Student: The target is bacterial 7,8-dihydroneopterin aldolase: MSVKGDRITLSNMVFYGYHGVFEGEKELGQRFEVDVELHMSLLVPGQTDDLEQSVNYVDVYTIVQDIVQERTYNLIEAVAENIAGEILSAYSVDYVVVRVRKPSVPMGGVIDHVEVEITRHSRG

The starting minibinder is: NKKLERKLKIIKMAIDKRIKDFIEDFKFFLKELEKKKEKNGDDDEEEYKKLIKKFIKHQIEMLILQIKLILSQ

The predicted pose of the binder on its target:
Amino acid sequence: MSVKGDRITLSNMVFYGYHGVFEGEKELGQRFEVDVELHMSLLVPGQTDDLEQSVNYVDVYTIVQDIVQERTYNLIEAVAENIAGEILSAYSVDYVVVRVRKPSVPMGGVIDHVEVEITRHSRG
Amino acid sequence: NKKLERKLKIIKMAIDKRIKDFIEDFKFFLKELEKKKEKNGDDDEEEYKKLIKKFIKHQIEMLILQIKLILSQ
Repeated sequence: MSVKGDRITLSNMVFYGYHGVFEGEKELGQRFEVDVELHMSLLVPGQTDDLEQSVNYVDVYTIVQDIVQERTYNLIEAVAENIAGEILSAYSVDYVVVRVRKPSVPMGGVIDHVEVEITRHSRG
Repeated sequence: NKKLERKLKIIKMAIDKRIKDFIEDFKFFLKELEKKKEKNGDDDEEEYKKLIKKFIKHQIEMLILQIKLILSQ
């Protein structure tokens, strides 16, 4: 039975990483903010109170932390893509939404951040 | 003139935002330096001072770049 719209959301995970095309970004780093949505039915784990029927979001946090803190990419698109790929490889979810934010971007105006958002479906 | 007044207002807003971001980024940067101190086992104070100066210099350079971009509009 499908329950439309069910998801687990990890909101505004903040990490220090060394992603970017500028040399200062690669050497000195900056903060990155990440959201992850795990789109999946929560009916069975909700009825059974059984973690094995759900996803342990502490493990998901660790996956995101490792990618953002321990790897280096030029583009936050690549950060998001690798987060989505690792999650889909590790867990049986319908699809994942990943948002990666870069707050400290020099622009010809004032913005809060640059954000990429991707959606990736499992094939099953 | 009206165009210059708008650019000066945007620069003030940019400075405010960049100071906020600098404070938060600096907190995390100092945590990263502390991790390096724990892993190395030795304290190389001159190297850490150099990294702090680089960080501050980088932040100033990004602010200057942003101001130049605003003024070029």

Tutor: None of these binders has been made or tested, so every structure and binding effect is a prediction.

Student: In the binder, Glu24 rests against target Arg31, and Leu69 against target Met107. Is there any binding benefit from Glu24 to Asp with Leu69 to Ile?

Tutor: None; the pair is a predicted liability, so the starting design remains our template, the best so far. Asp24 still meets target Arg31 and Ile69 adds target Gly108, but binder Asp25 loses its hydrogen bond to target Ser104. That loss may matter, though neither mutation can be blamed separately.

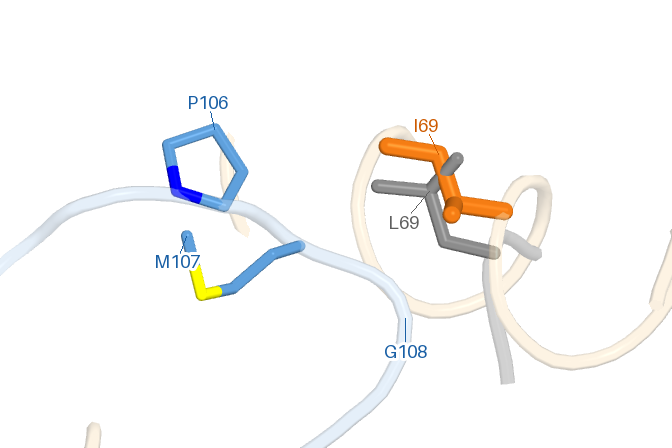
Leu69 to Ile beside target Pro106, Met107 and Gly108, with the old side chain gray, the new one orange and target residues blue. Throughout, dashed lines are the polar contacts of just the one model drawn; the text follows the consensus of the predictions, so the two can differ.

Student: Binder Glu32 touches target Tyr16 and hydrogen-bonds to target Tyr18. Would Glu32 to Asp make the binder better?

Tutor: Probably not; predicted binding looks unchanged, and the template stays. The shorter acid keeps both interactions, which suggests some latitude in length here.

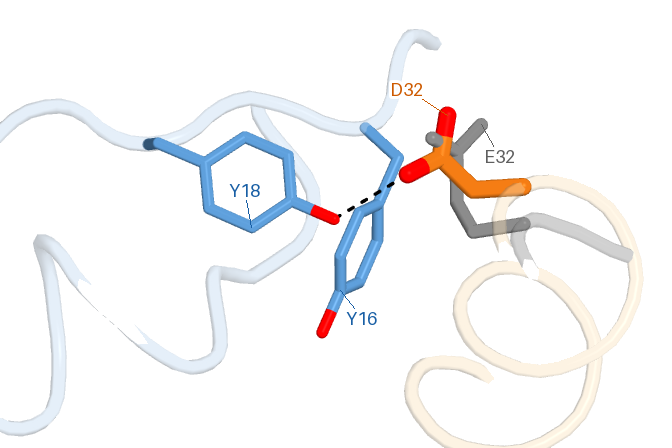
Glu32 to Asp beside target Tyr16 and Tyr18.

Student: Binder Lys17 hydrogen-bonds to the backbone of target Pro103 and Asp112. Binder Asp25 forms a salt bridge with target Arg31, and hydrogen-bonds to that residue's backbone and target Ser104. True or false: relative to the template, Lys17 to Tyr with Asp25 to Leu would favor binding.

Tutor: False; it is predicted to disfavor binding greatly. No reliable bound arrangement emerges, so I can't describe new contacts. Removing two polar anchors together is a plausible cause.

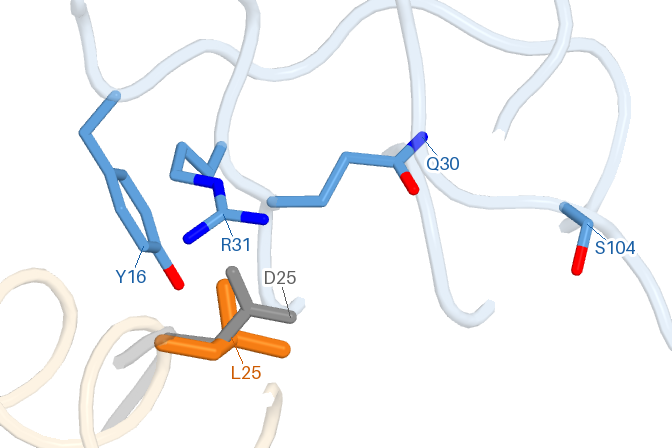
Asp25 to Leu with target Tyr16, Gln30, Arg31 and Ser104.

Student: Binder Phe29 lies against target Tyr16. Tag the Phe29 to Ser design as better, worse or a tie.

Tutor: Worse, by a large predicted margin, and the binder can't be placed on the target with any certainty. Small, polar serine probably can't replace the ring's packing against target Tyr16, or any support it gives the binder's own fold.

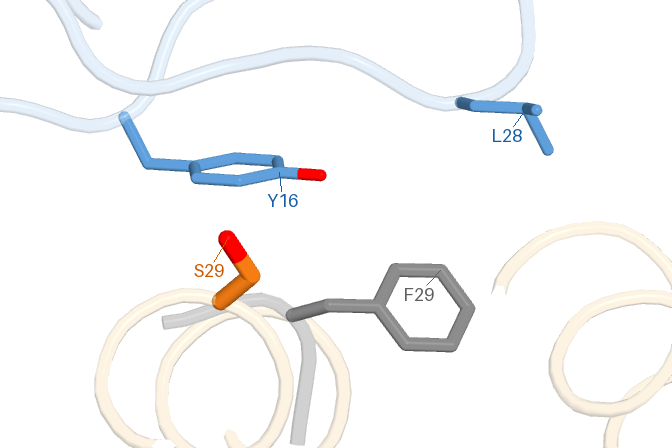
Phe29 to Ser with target Tyr16 and Leu28.

Student: The template still has Lys17 at target Pro103 and Asp112, and Phe29 at target Tyr16. Does Lys17 to Glu with Phe29 to Tyr strengthen binding?

Tutor: No, predicted binding gets weaker. Tyr29 keeps target Tyr16 and adds target Leu28. Glu17 touches target Val110, but loses the backbone hydrogen bonds and brings a negative charge near target Asp112. The charge reversal is the likelier culprit, although this pair doesn't isolate it.

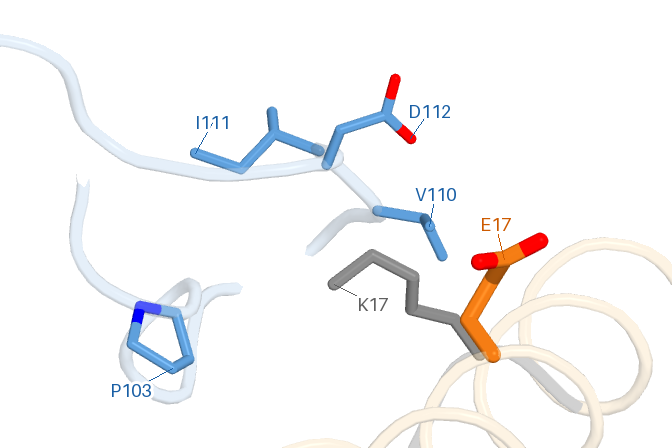
Lys17 to Glu near target Pro103, Val110, Ile111 and Asp112.

Student: Ala14, in the binder's first helix, only grazes target Val110. Any binding benefit from Ala14 to Ser?

Tutor: No predicted benefit, and no harm. Serine brushes target Gly109 and Val110 without gaining a hydrogen bond to either, so its hydroxyl seems to have little to do.

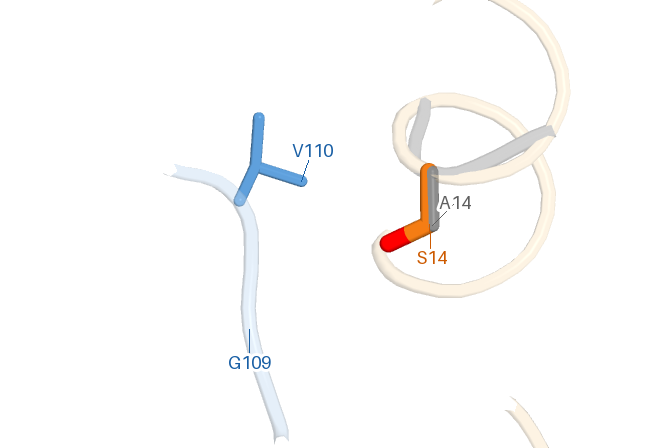
Ala14 to Ser beside target Gly109 and Val110.

Student: Binder Arg18 skims target Ser104, Val105 and Pro106, while binder Phe28 sits against target Val14, Tyr16 and Arg31. Would Arg18 to Phe with Phe28 to Met make the binder better?

Tutor: Probably not; the prediction is about level, so neither is kept. Phe18 has no lasting contact with the target. Met28 adds target Phe15, while binder Asp25 loses its packing and backbone hydrogen bond with target Arg31. Gains and losses may cancel.

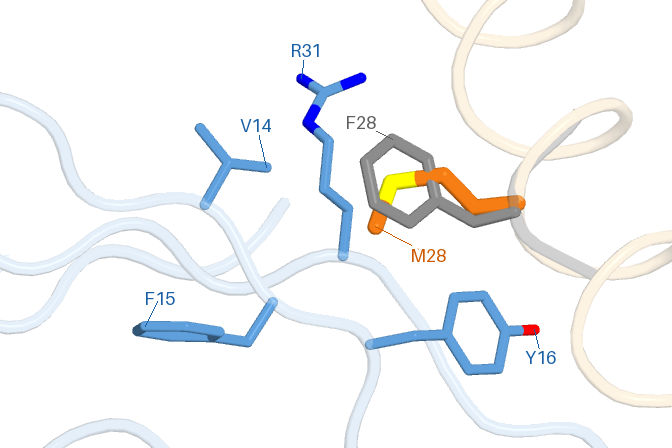
Phe28 to Met among target Val14, Phe15, Tyr16 and Arg31.

Student: Lys54, in the binder's second helix, forms a salt bridge with target Glu27 and touches target Leu28; binder Glu24 meets target Arg31. True or false: Glu24 to Asp with Lys54 to Glu would favor binding.

Tutor: False; it is expected to disfavor binding. Both positions keep their packing partners, but the salt bridge disappears. An acid can't pair with target Glu27 as lysine does, which may explain the decline, though Asp24 could contribute.

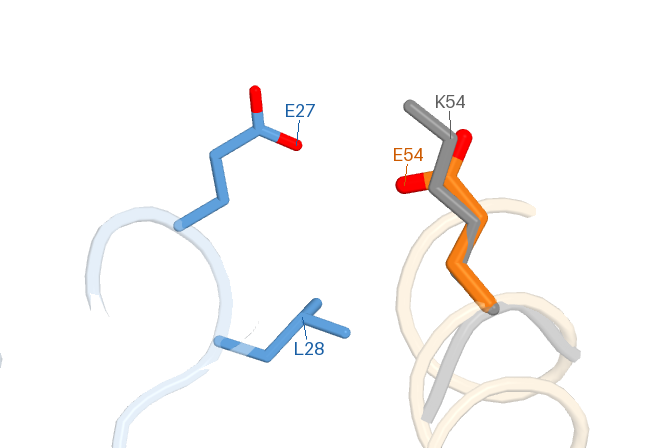
Lys54 to Glu beside target Glu27 and Leu28.

Student: Back to binder Ala14 and its faint contact with target Val110. Is Ala14 to Val better, worse or a tie?

Tutor: A computed tie, so alanine stays. Valine settles against target Gly109 and Val110, but binder Gln66 shifts its backbone hydrogen bond from target Gly109 to Met107. The added bulk seems to rearrange contacts along this loop without net gain.

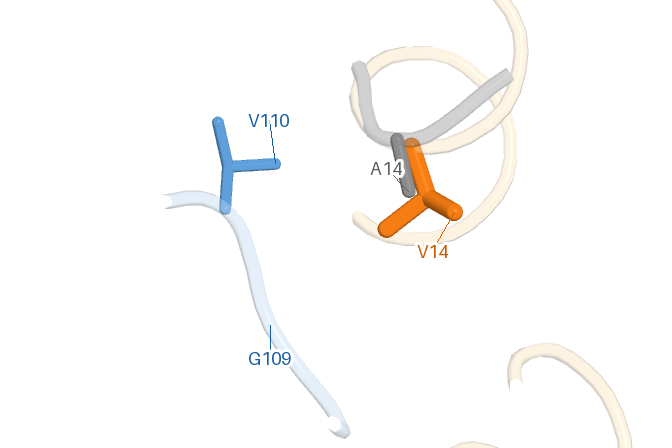
Ala14 to Val beside target Gly109 and Val110.

Student: Binder Asp25 holds target Arg31 and Ser104 through its salt bridge and hydrogen bonds. Does Asp25 to Ser strengthen binding?

Tutor: No, modelled binding gets weaker. Serine makes only glancing contact with target Tyr16 and Arg31. Binder Asp21 also loses its salt bridge to target Arg31, and binder Lys17 its hydrogen bond to target Pro103. Serine is probably too short to sustain this polar network.

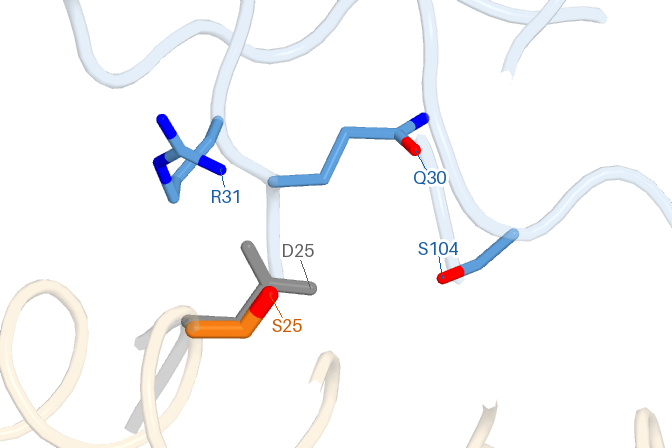
Asp25 to Ser near target Gln30, Arg31 and Ser104.

Student: Binder Lys54 pairs with target Glu27 and leans on target Leu28. Any binding benefit from Lys54 to Val alone?

Tutor: None; it's a predicted liability. Valine still touches target Leu28, but the salt bridge goes, and binder His58 loses contact with target Gly24. Both replacements tried at position 54 point to the value of its positive charge.

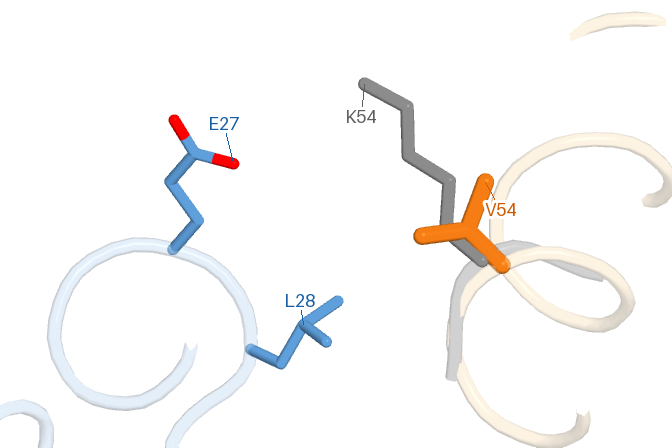
Lys54 to Val beside target Glu27 and Leu28.

Student: Binder Ile10 just brushes target Gly109 and Val110. Would Ile10 to Thr make the binder better?

Tutor: Probably not; it looks unchanged in the prediction. Threonine makes the same light contacts, suggesting that this position contributes little to the interface. The starting design is still the template.

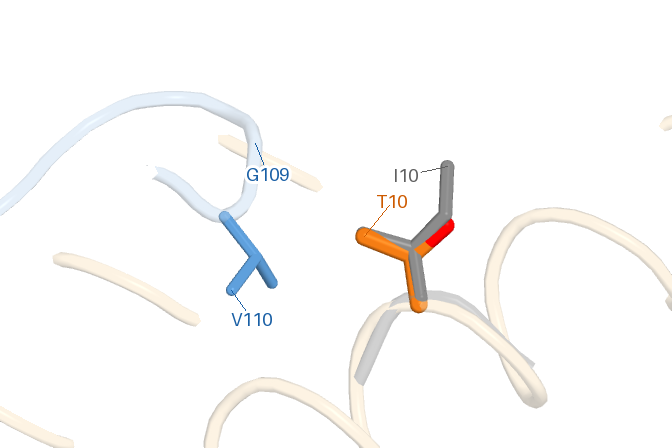
Ile10 to Thr near target Gly109 and Val110.

Student: Binder Glu24 and Phe28 both touch target Arg31, and Phe28 also meets target Val14 and Tyr16. True or false: Glu24 to Ile with Phe28 to Met would favor binding.

Tutor: True, as predicted, and this design becomes the template. Ile24 lies against target Arg31, Met28 adds target Phe15, and binder Lys17 gains target Ile111, although binder Asp25 loses its packing and backbone hydrogen bond with Arg31. Isoleucine may suit the arginine's hydrocarbon stem, while flexible methionine may fit the target's strands. Met28 also appears in the earlier tie alongside Phe18, so neither mutation earns sole credit.

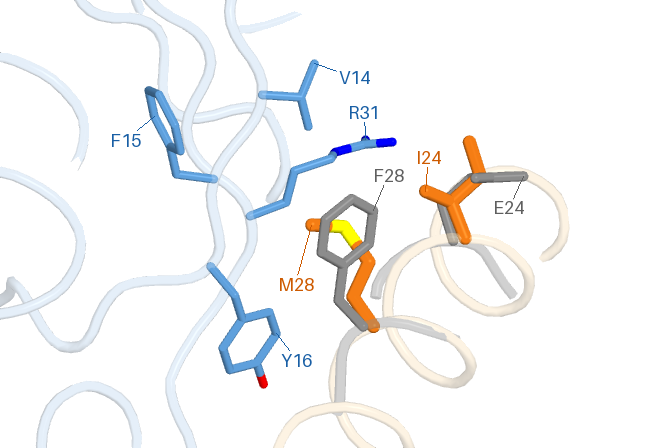
Phe28 to Met and Glu24 to Ile among target Val14, Phe15, Tyr16 and Arg31.

Student: In this template, Arg18 grazes target Val105 and Pro106, and Asp25 retains its salt bridge to target Arg31. How would you tag Arg18 to Phe with Asp25 to Gln: better, worse or tie?

Tutor: A predicted tie, so the template stands. Phe18 again finds no stable partner. Gln25 touches target Gln30 and Arg31 and hydrogen-bonds to the latter's backbone, perhaps offsetting the salt bridges lost from binder positions 21 and 25. A neutral residue seems workable here if it has enough reach and can hydrogen-bond.

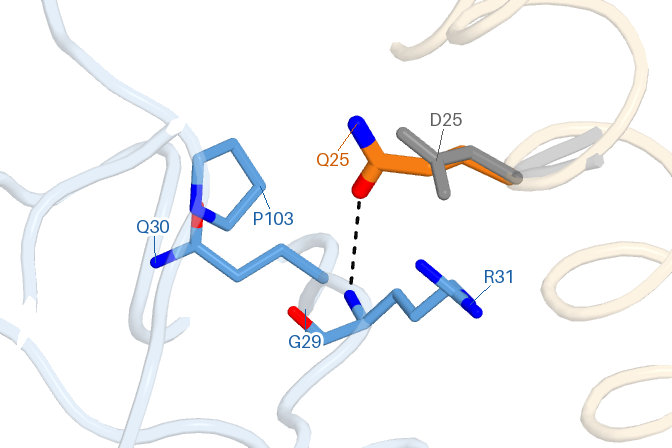
Asp25 to Gln near target Gly29, Gln30, Arg31 and Pro103.

Student: Ile19, in the binder's first helix, has no persistent contact with the target. Does Ile19 to Lys strengthen binding?

Tutor: Yes, predicted binding strengthens, and Lys19 joins the template. It has no persistent target contact either, so the contacts don't explain the gain. An effect on the binder's helix or overall charge is only a guess.

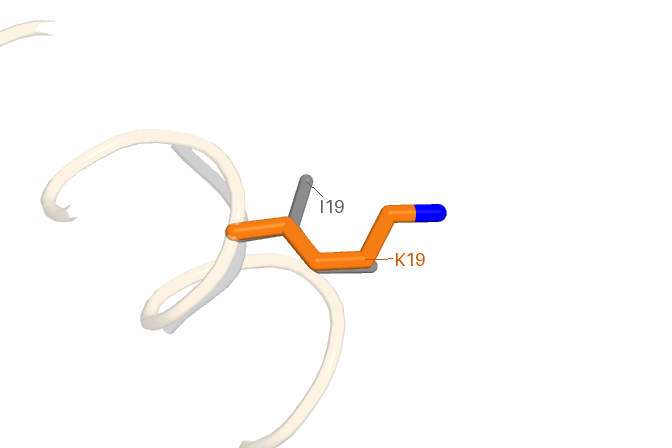
Ile19 to Lys, with no target residue near enough to be drawn.

Student: Ile10 still skims target Gly109 and Val110 in the updated template. Any binding benefit from Ile10 to Thr now?

Tutor: Neither benefit nor harm is predicted, and isoleucine stays. Threonine again scarcely reaches those residues, consistent with a tolerant position at the edge of the interface.

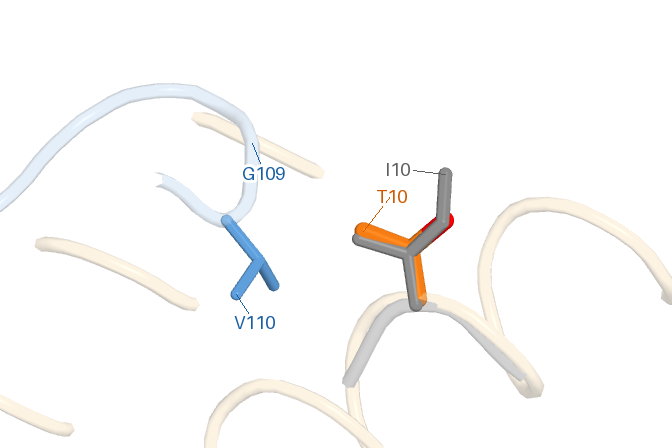
Ile10 to Thr beside target Gly109 and Val110.

Student: Binder Ile24 rests on target Arg31. Would Ile24 to Leu make the binder better?

Tutor: Probably not; computed binding is about the same, so Ile24 remains. Leucine keeps that contact. Binder Asp25 regains its packing and backbone hydrogen bond with target Arg31, while binder Lys17 loses target Ile111. Either hydrophobic shape appears to serve.

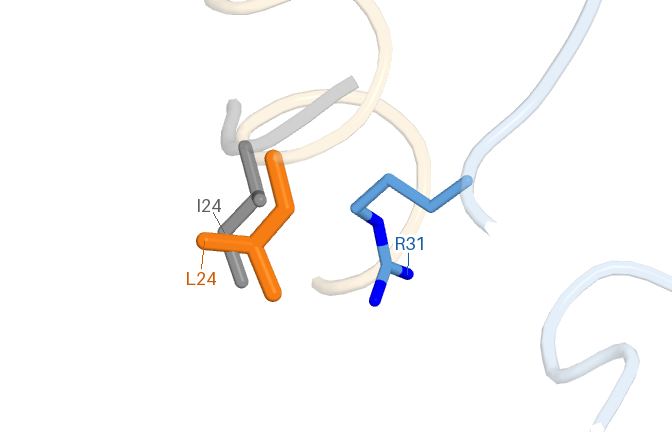
Ile24 to Leu beside target Arg31.

Student: Binder Glu32 touches target Tyr16 and Tyr18, hydrogen-bonding to the latter, and binder Leu69 meets target Met107. True or false: Glu32 to Lys with Leu69 to Phe would favor binding.

Tutor: False; predicted binding is far worse. Lys32 keeps only target Tyr16, Phe69 trades target Met107 for Gly108, and binder Lys54 loses target Leu28. Lysine can't accept a hydrogen bond from tyrosine as an acid can, and phenylalanine may fit the loop poorly. Either or both could be responsible.

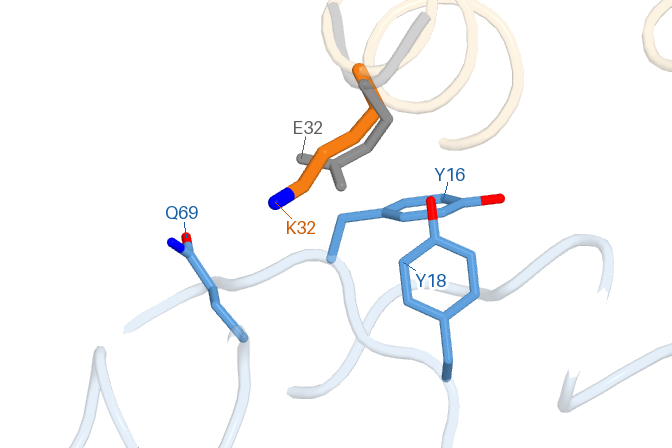
Glu32 to Lys with target Tyr16, Tyr18 and Gln69.

Student: His58, in the binder's second helix, lies against target Gly24 and Leu28. Tag His58 to Phe as better, worse or a tie.

Tutor: Better in the prediction, and it is kept. Phe58 retains both contacts and adds target Phe22 and Glu25, while binder Met62 and Leu65 also close in on Phe22. The larger, less polar ring probably completes a hydrophobic cluster around that target residue.

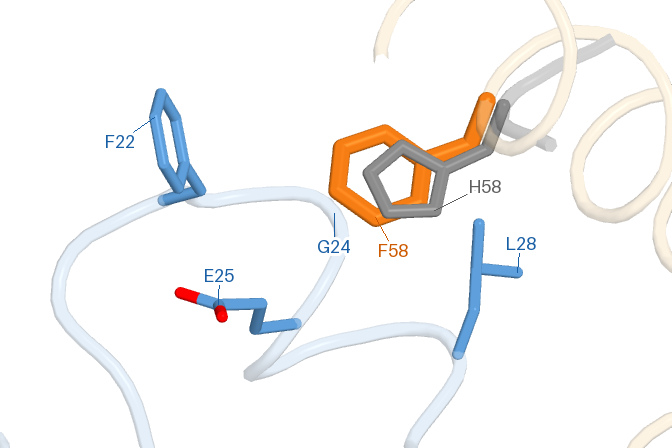
His58 to Phe among target Phe22, Gly24, Glu25 and Leu28.

Student: Which design is best overall?

Tutor: The one carrying Ile19 to Lys, Glu24 to Ile, Phe28 to Met and His58 to Phe. Its interface is modelled with confidence, and it is predicted to bind far better than the start.

Its sequence is: NKKLERKLKIIKMAIDKRKKDFIIDFKMFLKELEKKKEKNGDDDEEEYKKLIKKFIKFQIEMLILQIKLILSQ

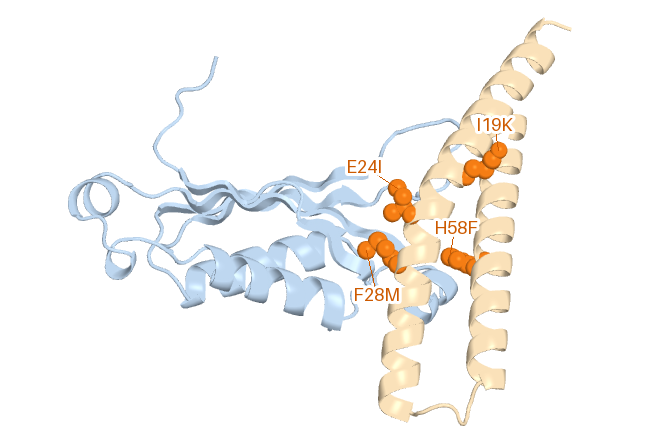
The whole final complex, with the target pale blue, the binder pale orange and side chains that differ from the start as orange spheres.

Student: So what does this target want from a binder?

Tutor: On the binder's first helix, the predictions favor polar anchors around a hydrophobic middle. Lys17 donates hydrogen bonds to the backbone of target Pro103 and Asp112. Asp21 and Asp25 pair with target Arg31, although glutamine at 25 is tolerated alongside Phe18. Either acid at 32 suits target Tyr18. Among these anchors, the favored design has a ring at 29 against target Tyr16, and Met28 together with isoleucine at 24, where leucine does about as well. Lys19 helps for reasons the contacts don't reveal.

On the second helix, they favor a positive charge at 54 facing target Glu27, and phenylalanine at 58 joining Met62 and Leu65 around target Phe22. Leucine is the safest choice at 69, against target Met107, though its alternatives appear only in paired mutations.

The predictions argue against serine at binder positions 25 or 29 and against giving up Lys54. Less directly, they also argue against reversing the charge at 17 or 32. The mutations tried at binder positions 10 and 14 make little predicted difference.